Biochemist: The target is an ATP-cone domain-containing protein from Candidatus Woesebacteria: MGILRVKKKDGSEEDFDKGKITAGVIKSGASEEEAEKVVQEVEIWANTVEGGVVSTDEIAAKVVESLLGVNLKASTSFEEYRKTKTSESN

The starting antibody Fv, with each chain numbered sequentially, is: VH: QVQLVESGGGVVQPGRSLRLSCAASGFTFRSYWMHWVRQAPGKGLEWVAVITARGGYIYYTDSVKGRFTISRDNSKNTLYLQMNTLRAEDTAVYYCARLMIIRGSDLQFYFDVWGKGTTVTVSS VL: DIQMTQSPSSLSASVGDRVTITCRASQSINDDVNWYQQKPGKAPKLLIYAADNLQSGVPSRFSGSGSGTDFTLTISSLQPEDFATYYCQQYYRLPFTFGGGTKVEIK

Predicted complex (target, then binder):
């Protein structure tokens, strides 16, 4: 599998960084073990995307979806943070 | 007055389909997570599924995955449960329920409003 | 999935008695337990949320306690209208799960 690319809101691209996902998930109240599970699920999903480029919004949505089955409170907190950040960015 | 009213229950043969509806009134439906909870005759409560307020995220109990689809139409204040490939063990009263999410010292989740239920009977 | 083991499955008590119902979770779930009352032919009604918080409009004879794995619902002085089935429910993670219920009968 090639290196995944992430398209940010400003249109720039960067390499997929599992550490950023892990940090955000832990800040939402998940354990390191739970964060590792979520990152694995997100990475598996991202590798199914044609073209090898995903958006930051798609990643965030997938994190919320994965967390919902792993840590309900962390999922809820992550989505709340995501909504607040999206409102402020618009 | 806050109200949830289920409909669409009935008697069906195994393998058939039913679609349940839950009409909401008296509150801002689009702001709440909605759930289905069922109760087999003479048995306890079993959680079935959730859909988040905007409909973006869904989770099912294992026994219904692949057969049931929860959905919502926020413009009609209505929650749905499409039940395909019904089995005898799906026989139950089906309740829709509103989830409250309160931030105290930690997040707290509870069902504060329930409908009166609709009965699904799956039998030959 | 988190299993909630509720006991007893049924009990009989007299008006005025103290009634205690217990729930045990298959893993530690902090305070993430709710208690519901259900009367025959009716939907469940929330009594207690987050282990020990009394829902608005619920009589003060109902109380909840516990954390971790062991949780208790107490009715300090049983009244005739308390004849019902009681359910604990965890919300620590999905799927939400309920205890098997405790049917309270008045002697």

Structural biologist: All structures and binding changes here are computed, not measured.

Biochemist: What happens with H:W33->F/H:R103->Y?

Structural biologist: Predicted affinity falls sharply. In the starting design, H:W33 of CDR-H1 rests against target L68 and L72, and H:R103 of CDR-H3 forms a salt bridge with target E80. A smaller ring and a lost charge could both hurt, but the mutant has no reliable pose to inspect.

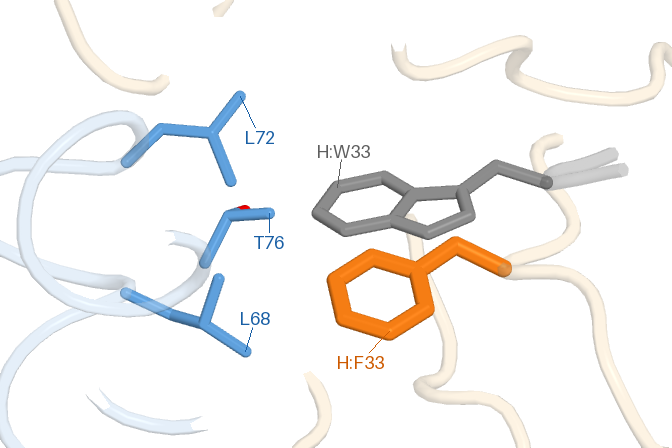
H:W33->F beside target L68, L72 and T76, with the old side chain gray, the new one orange and target residues blue. In every panel, a dashed line is a polar contact in that particular model; the description keeps to bonds found in a majority of the models.

Biochemist: And H:G56->D/H:F109->H/H:Y110->F?

Structural biologist: This is a much better predicted binder, and becomes the parent sequence. In CDR-H3, H:F109 lay against target L72 and T76. Histidine keeps the L72 contact, reaches K73 and hydrogen-bonds to T76, so a polar ring may suit this partly polar patch. H:D56 in CDR-H2 gains an unpromising like-charged neighbour, target E79, while position H:110 makes no lasting contact either way. No single swap can take the credit.

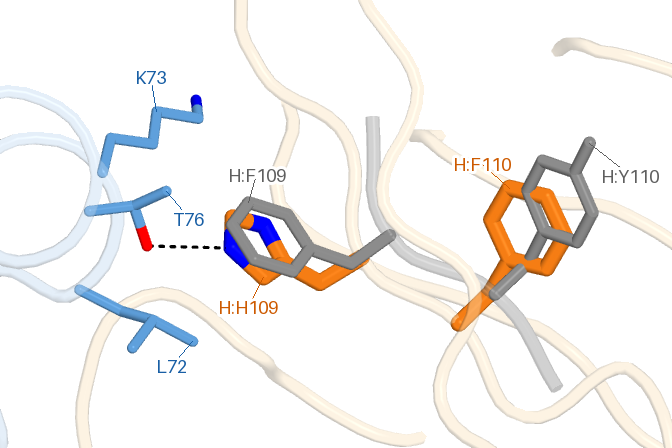
H:F109->H/H:Y110->F with target L72, K73 and T76.

Biochemist: What about H:D106->R/L:D32->N/L:Y91->K?

Structural biologist: Predicted affinity drops steeply, and placement becomes uncertain. H:D106 in CDR-H3 and L:D32 in CDR-L1 both pair with target K73, which L:Y91 in CDR-L3 grazes. Removing those acids while adding positive charges probably repels the lysine.

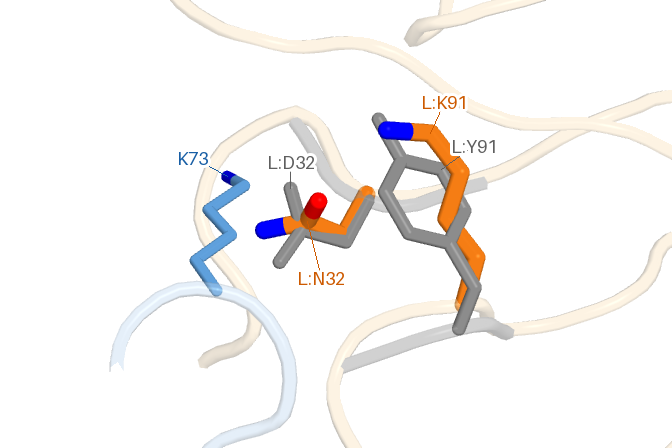
L:D32->N/L:Y91->K near target K73, overlaid on the parent's pose.

Biochemist: How does H:R54->W/H:H109->M/L:L94->V fare?

Structural biologist: It is a far poorer predicted binder, with no dependable pose. Methionine cannot reproduce H:H109's hydrogen bond to target T76, and valine shortens L:L94, the CDR-L3 residue against target L68. Removing H:R54's positive charge near target K83 might seem helpful, but any benefit is hidden.

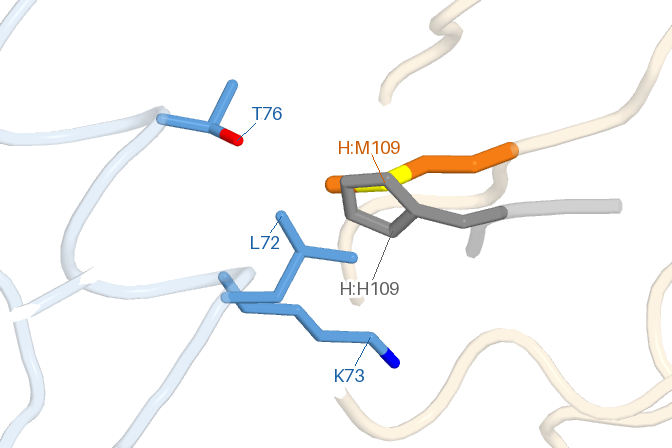
H:H109->M with target L72, K73 and T76.

Biochemist: Take H:Y57->F/H:H109->Y/L:D32->N.

Structural biologist: Predicted affinity falls a long way. Without its hydroxyl, H:F57 in CDR-H2 still covers target A61 and V64 but loses the hydrogen bonds to E79 and R82. H:Y109 keeps histidine's contacts, and L:N32 trades the salt bridge with target K73 for a hydrogen bond. Elsewhere, L:Y92 loses its hydrogen bonds to target E34 and N71. The missing tyrosine bonds are plausible causes.

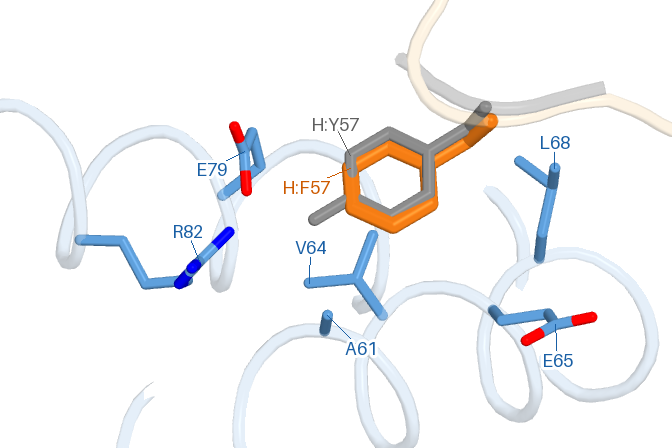
H:Y57->F with target A61, V64, E79 and R82.

Biochemist: What does H:L107->W/L:L94->I/L:F96->I do?

Structural biologist: It makes a poorer predicted binder. In CDR-H3, H:W107 spreads beyond leucine's contact with target T76 to K73, S77 and E80. L:I94 still holds target L68, but L:I96 only brushes L72, where phenylalanine sat snugly, and H:D106 loses its salt bridge. The wider tryptophan contact apparently fails to compensate.

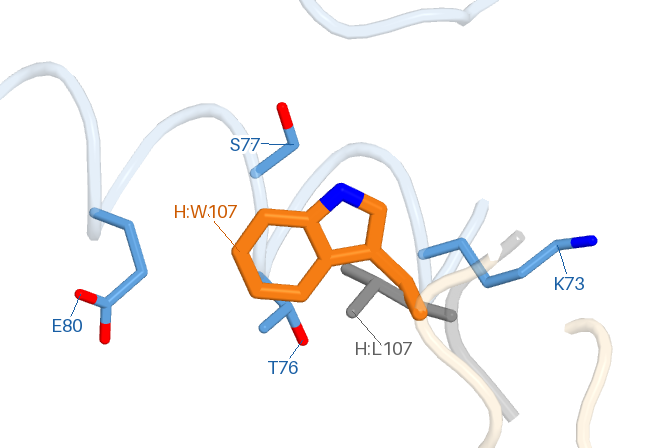
H:L107->W with target K73, T76, S77 and E80.

Biochemist: And H:R103->L/L:L94->D?

Structural biologist: Predicted affinity is much lower, and the model cannot place the mutant reliably. Leucine at H:103 cannot pair with target E80, and aspartate at L:94 would put a charge against the greasy target L68. Either could be costly.

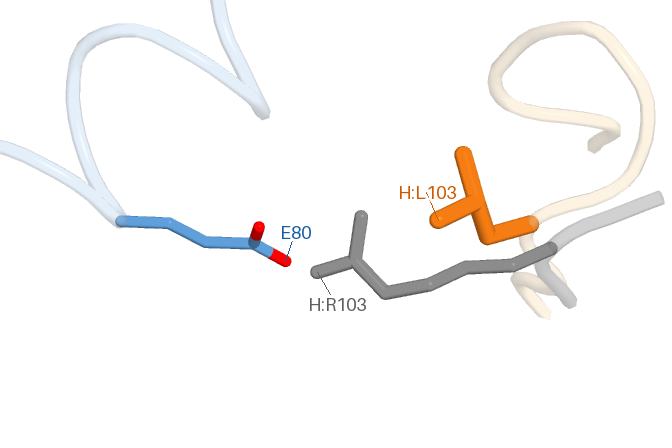
H:R103->L near target E80, overlaid on the parent's pose.

Biochemist: What comes of H:D56->G/H:H109->Q?

Structural biologist: A far poorer predicted binder, without a trustworthy pose. Restoring glycine removes the acid near target E79, yet the pair still loses. Glutamine can hydrogen-bond but lacks a ring to lay against target L72, so polarity alone may not suffice at H:109.

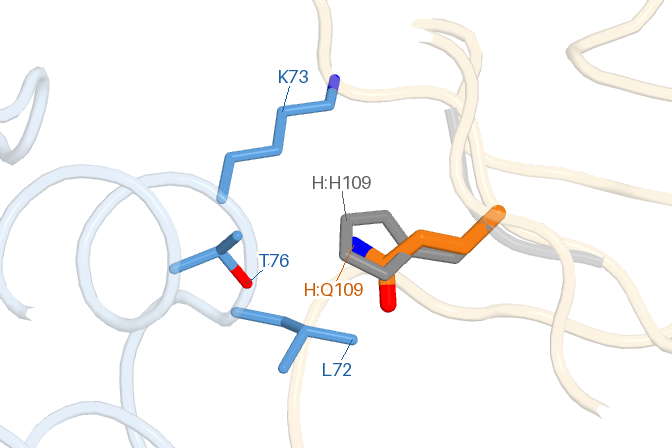
H:H109->Q near target L72, K73 and T76, overlaid on the parent's pose.

Biochemist: How about H:W33->Y/H:D106->T?

Structural biologist: Predicted affinity falls heavily, leaving the pose unresolved. Tyrosine offers target L68 and L72 a smaller, more polar ring, and threonine cannot form a salt bridge with K73. Both replacements of H:W33 fare badly, though neither comes alone.

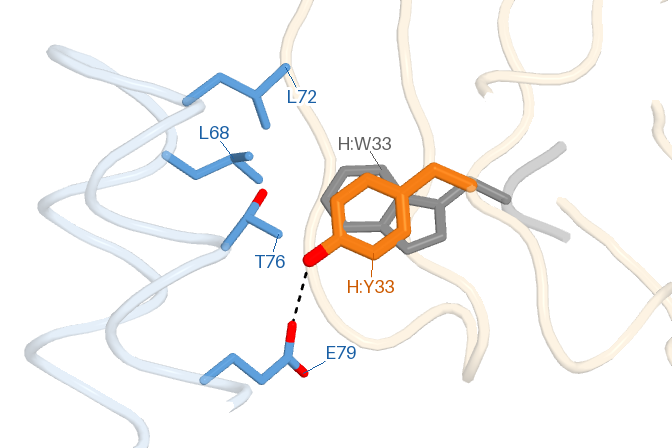
H:W33->Y with target L68, L72, T76 and E79.

Biochemist: What about H:D106->A/L:L94->V?

Structural biologist: This is a poorer predicted binder. H:A106 still touches target K73 but gives up the salt bridge. L:V94 preserves both the packing and the backbone hydrogen bond with target L68. The lost charge pair is the visible difference, although the shorter valine may contribute.

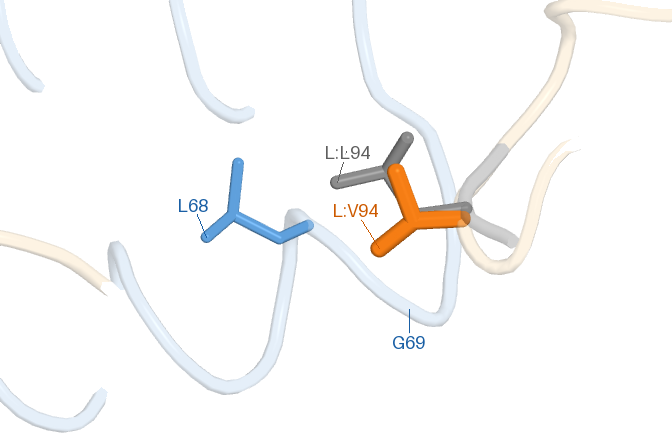
L:L94->V with target L68 and G69.

Biochemist: And H:D56->Q/H:D106->Y/L:Y92->W?

Structural biologist: Predicted affinity plunges, and no pose is convincing. In the parent, L:Y92 of CDR-L3 hydrogen-bonds to target E34 and N71, and its backbone bonds to that of L72. Tryptophan is bulkier and lacks the hydroxyl, which may disrupt this arrangement. The mutant also removes the acids near target E79 and K73.

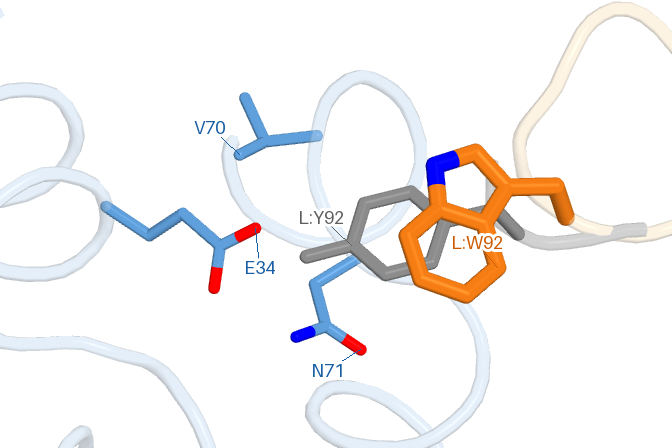
L:Y92->W with target E34, V70 and N71.

Biochemist: How does H:Y57->F/L:Y92->F compare?

Structural biologist: It is a much poorer predicted binder, with uncertain placement. Only the hydroxyls are removed, so at least one seems important: H:Y57's facing target E79 and R82, or L:Y92's facing E34 and N71.

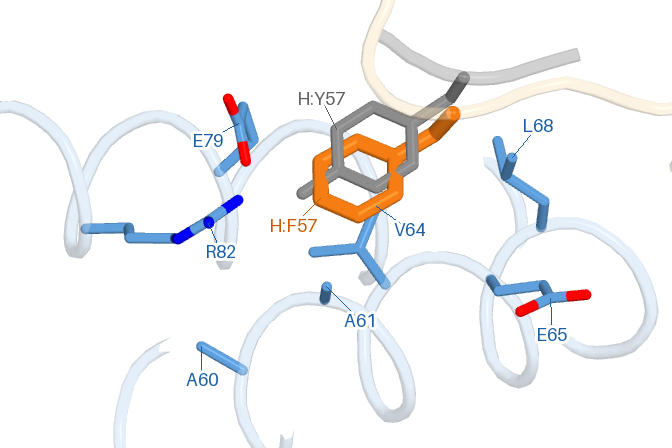
H:Y57->F with target A61, V64, E79 and R82.

Biochemist: What happens with H:D106->W/L:Y92->E?

Structural biologist: Predicted affinity falls greatly, again without a reliable pose. Glutamate at L:92 discards the ring against target N71 and could repel E34. Tryptophan at H:106 puts bulk where an acid paired with target K73.

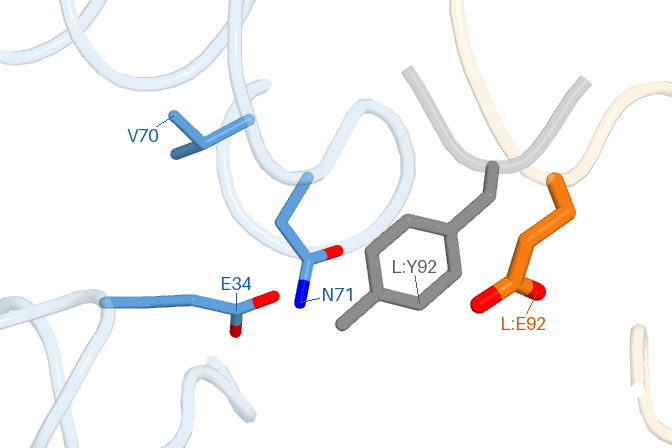
L:Y92->E with target E34, V70 and N71.

Biochemist: And L:Y92->L/L:R93->N/L:L94->Q?

Structural biologist: The result is a far poorer predicted binder whose placement is unclear. This CDR-L3 stretch follows target L68 through L72. L:R93 lies against G69 and V70 and hydrogen-bonds to G69's backbone, despite the like-charged K37 nearby. Shortening it, losing the tyrosine and making L:94 polar probably spoils that fit.

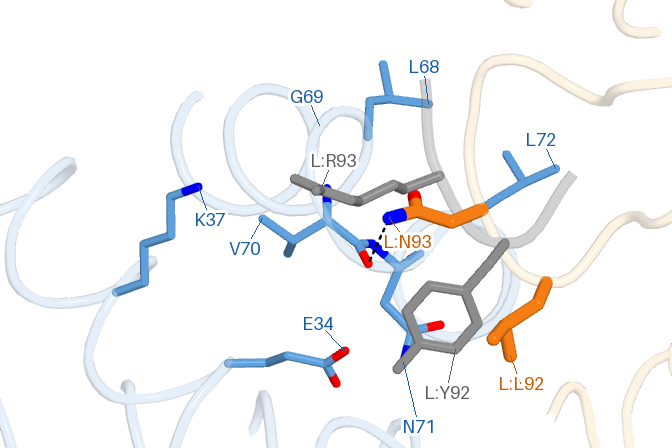
L:R93->N/L:Y92->L with target E34, K37 and L68 through L72.

Biochemist: What does H:M100->E/L:D32->Q give?

Structural biologist: Predicted affinity rises, and this becomes the parent sequence. Position H:100 in CDR-H3 has no persistent target contact before or after. L:Q32 only skims target K73, and the salt bridges from both L:D32 and H:D106 disappear. Instead, H:S105's backbone hydrogen-bonds to K73, H:L107 settles against it, and H:Y57 reaches target L68. Repacking may explain the gain, but the contacts cannot say which swap drives it.

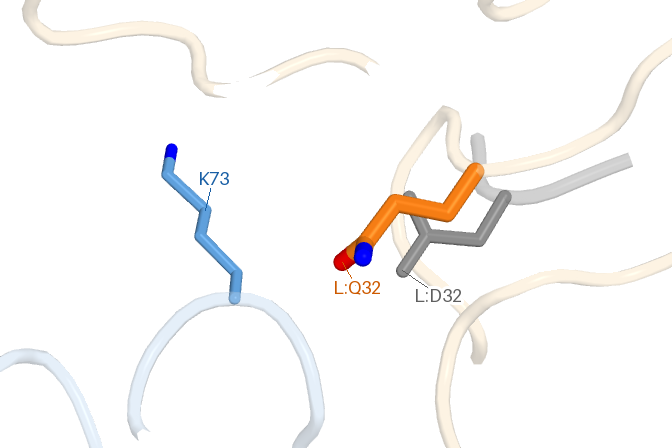
L:D32->Q with target K73.

Biochemist: What about H:I101->L/H:L107->Y/L:R93->L?

Structural biologist: Predicted affinity falls markedly, and no dependable pose emerges. H:I101 in CDR-H3 only grazes target T76, whereas H:L107 now fits against K73, T76 and S77, where tyrosine may be too large. Leucine at L:93 removes the charge near target K37 but may fit G69 and V70 less well.

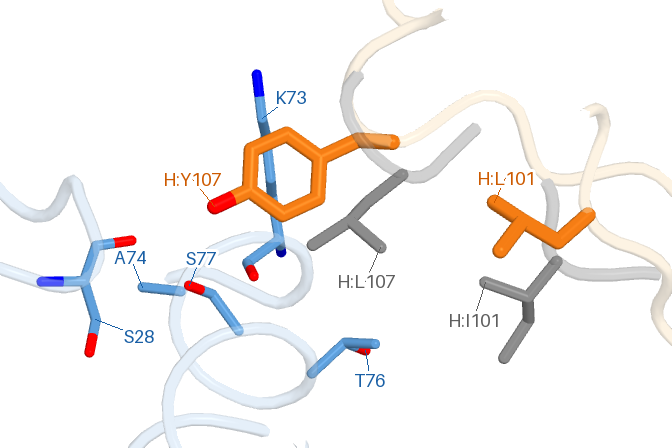
H:L107->Y/H:I101->L near target K73, T76 and S77, overlaid on the parent's pose.

Biochemist: Which design comes out best?

Structural biologist: The one carrying H:G56->D/H:M100->E/H:F109->H/H:Y110->F/L:D32->Q. It is a far better predicted binder than the start, with a confidently modelled interface: VH: QVQLVESGGGVVQPGRSLRLSCAASGFTFRSYWMHWVRQAPGKGLEWVAVITARGDYIYYTDSVKGRFTISRDNSKNTLYLQMNTLRAEDTAVYYCARLEIIRGSDLQHFFDVWGKGTTVTVSS VL: DIQMTQSPSSLSASVGDRVTITCRASQSINDQVNWYQQKPGKAPKLLIYAADNLQSGVPSRFSGSGSGTDFTLTISSLQPEDFATYYCQQYYRLPFTFGGGTKVEIK

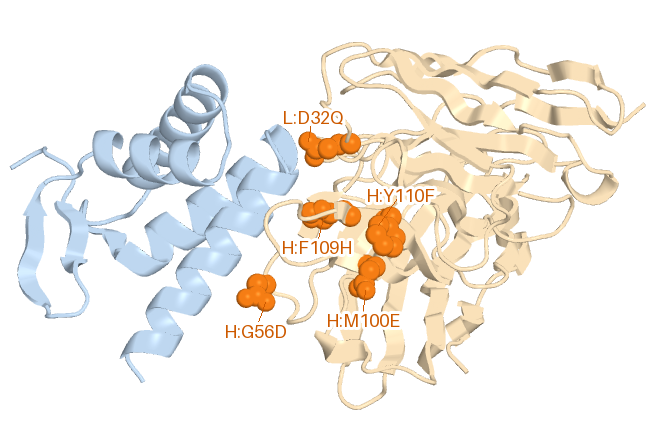
The whole final complex, with the target pale blue, the binder pale orange and side chains that differ from the start as orange spheres.

Biochemist: So what does this target want from a binder?

Structural biologist: The predictions favor hydrophobic cover for target L68 and L72, supplied by H:W33, H:Y59, L:L94 and L:F96. Around it, they favor rings that also hydrogen-bond: H:Y57 to target R82, L:Y92 to E34 and N71, and H:H109 to T76. Arginines H:R103 and H:R54 pair with target E80 and E79, while L:R93 lies along G69 and V70. Target K73 can be met by a backbone hydrogen bond and H:L107's packing, without a salt bridge.

They disfavor removing the hydroxyls of H:Y57 and L:Y92, shrinking H:W33 or L:F96, enlarging H:L107, making L:94 polar, and putting positive charge near target K73. Replacing H:D106 never helps either, although its salt bridge is dispensable. Because every mutant combines swaps, each preference remains an inference.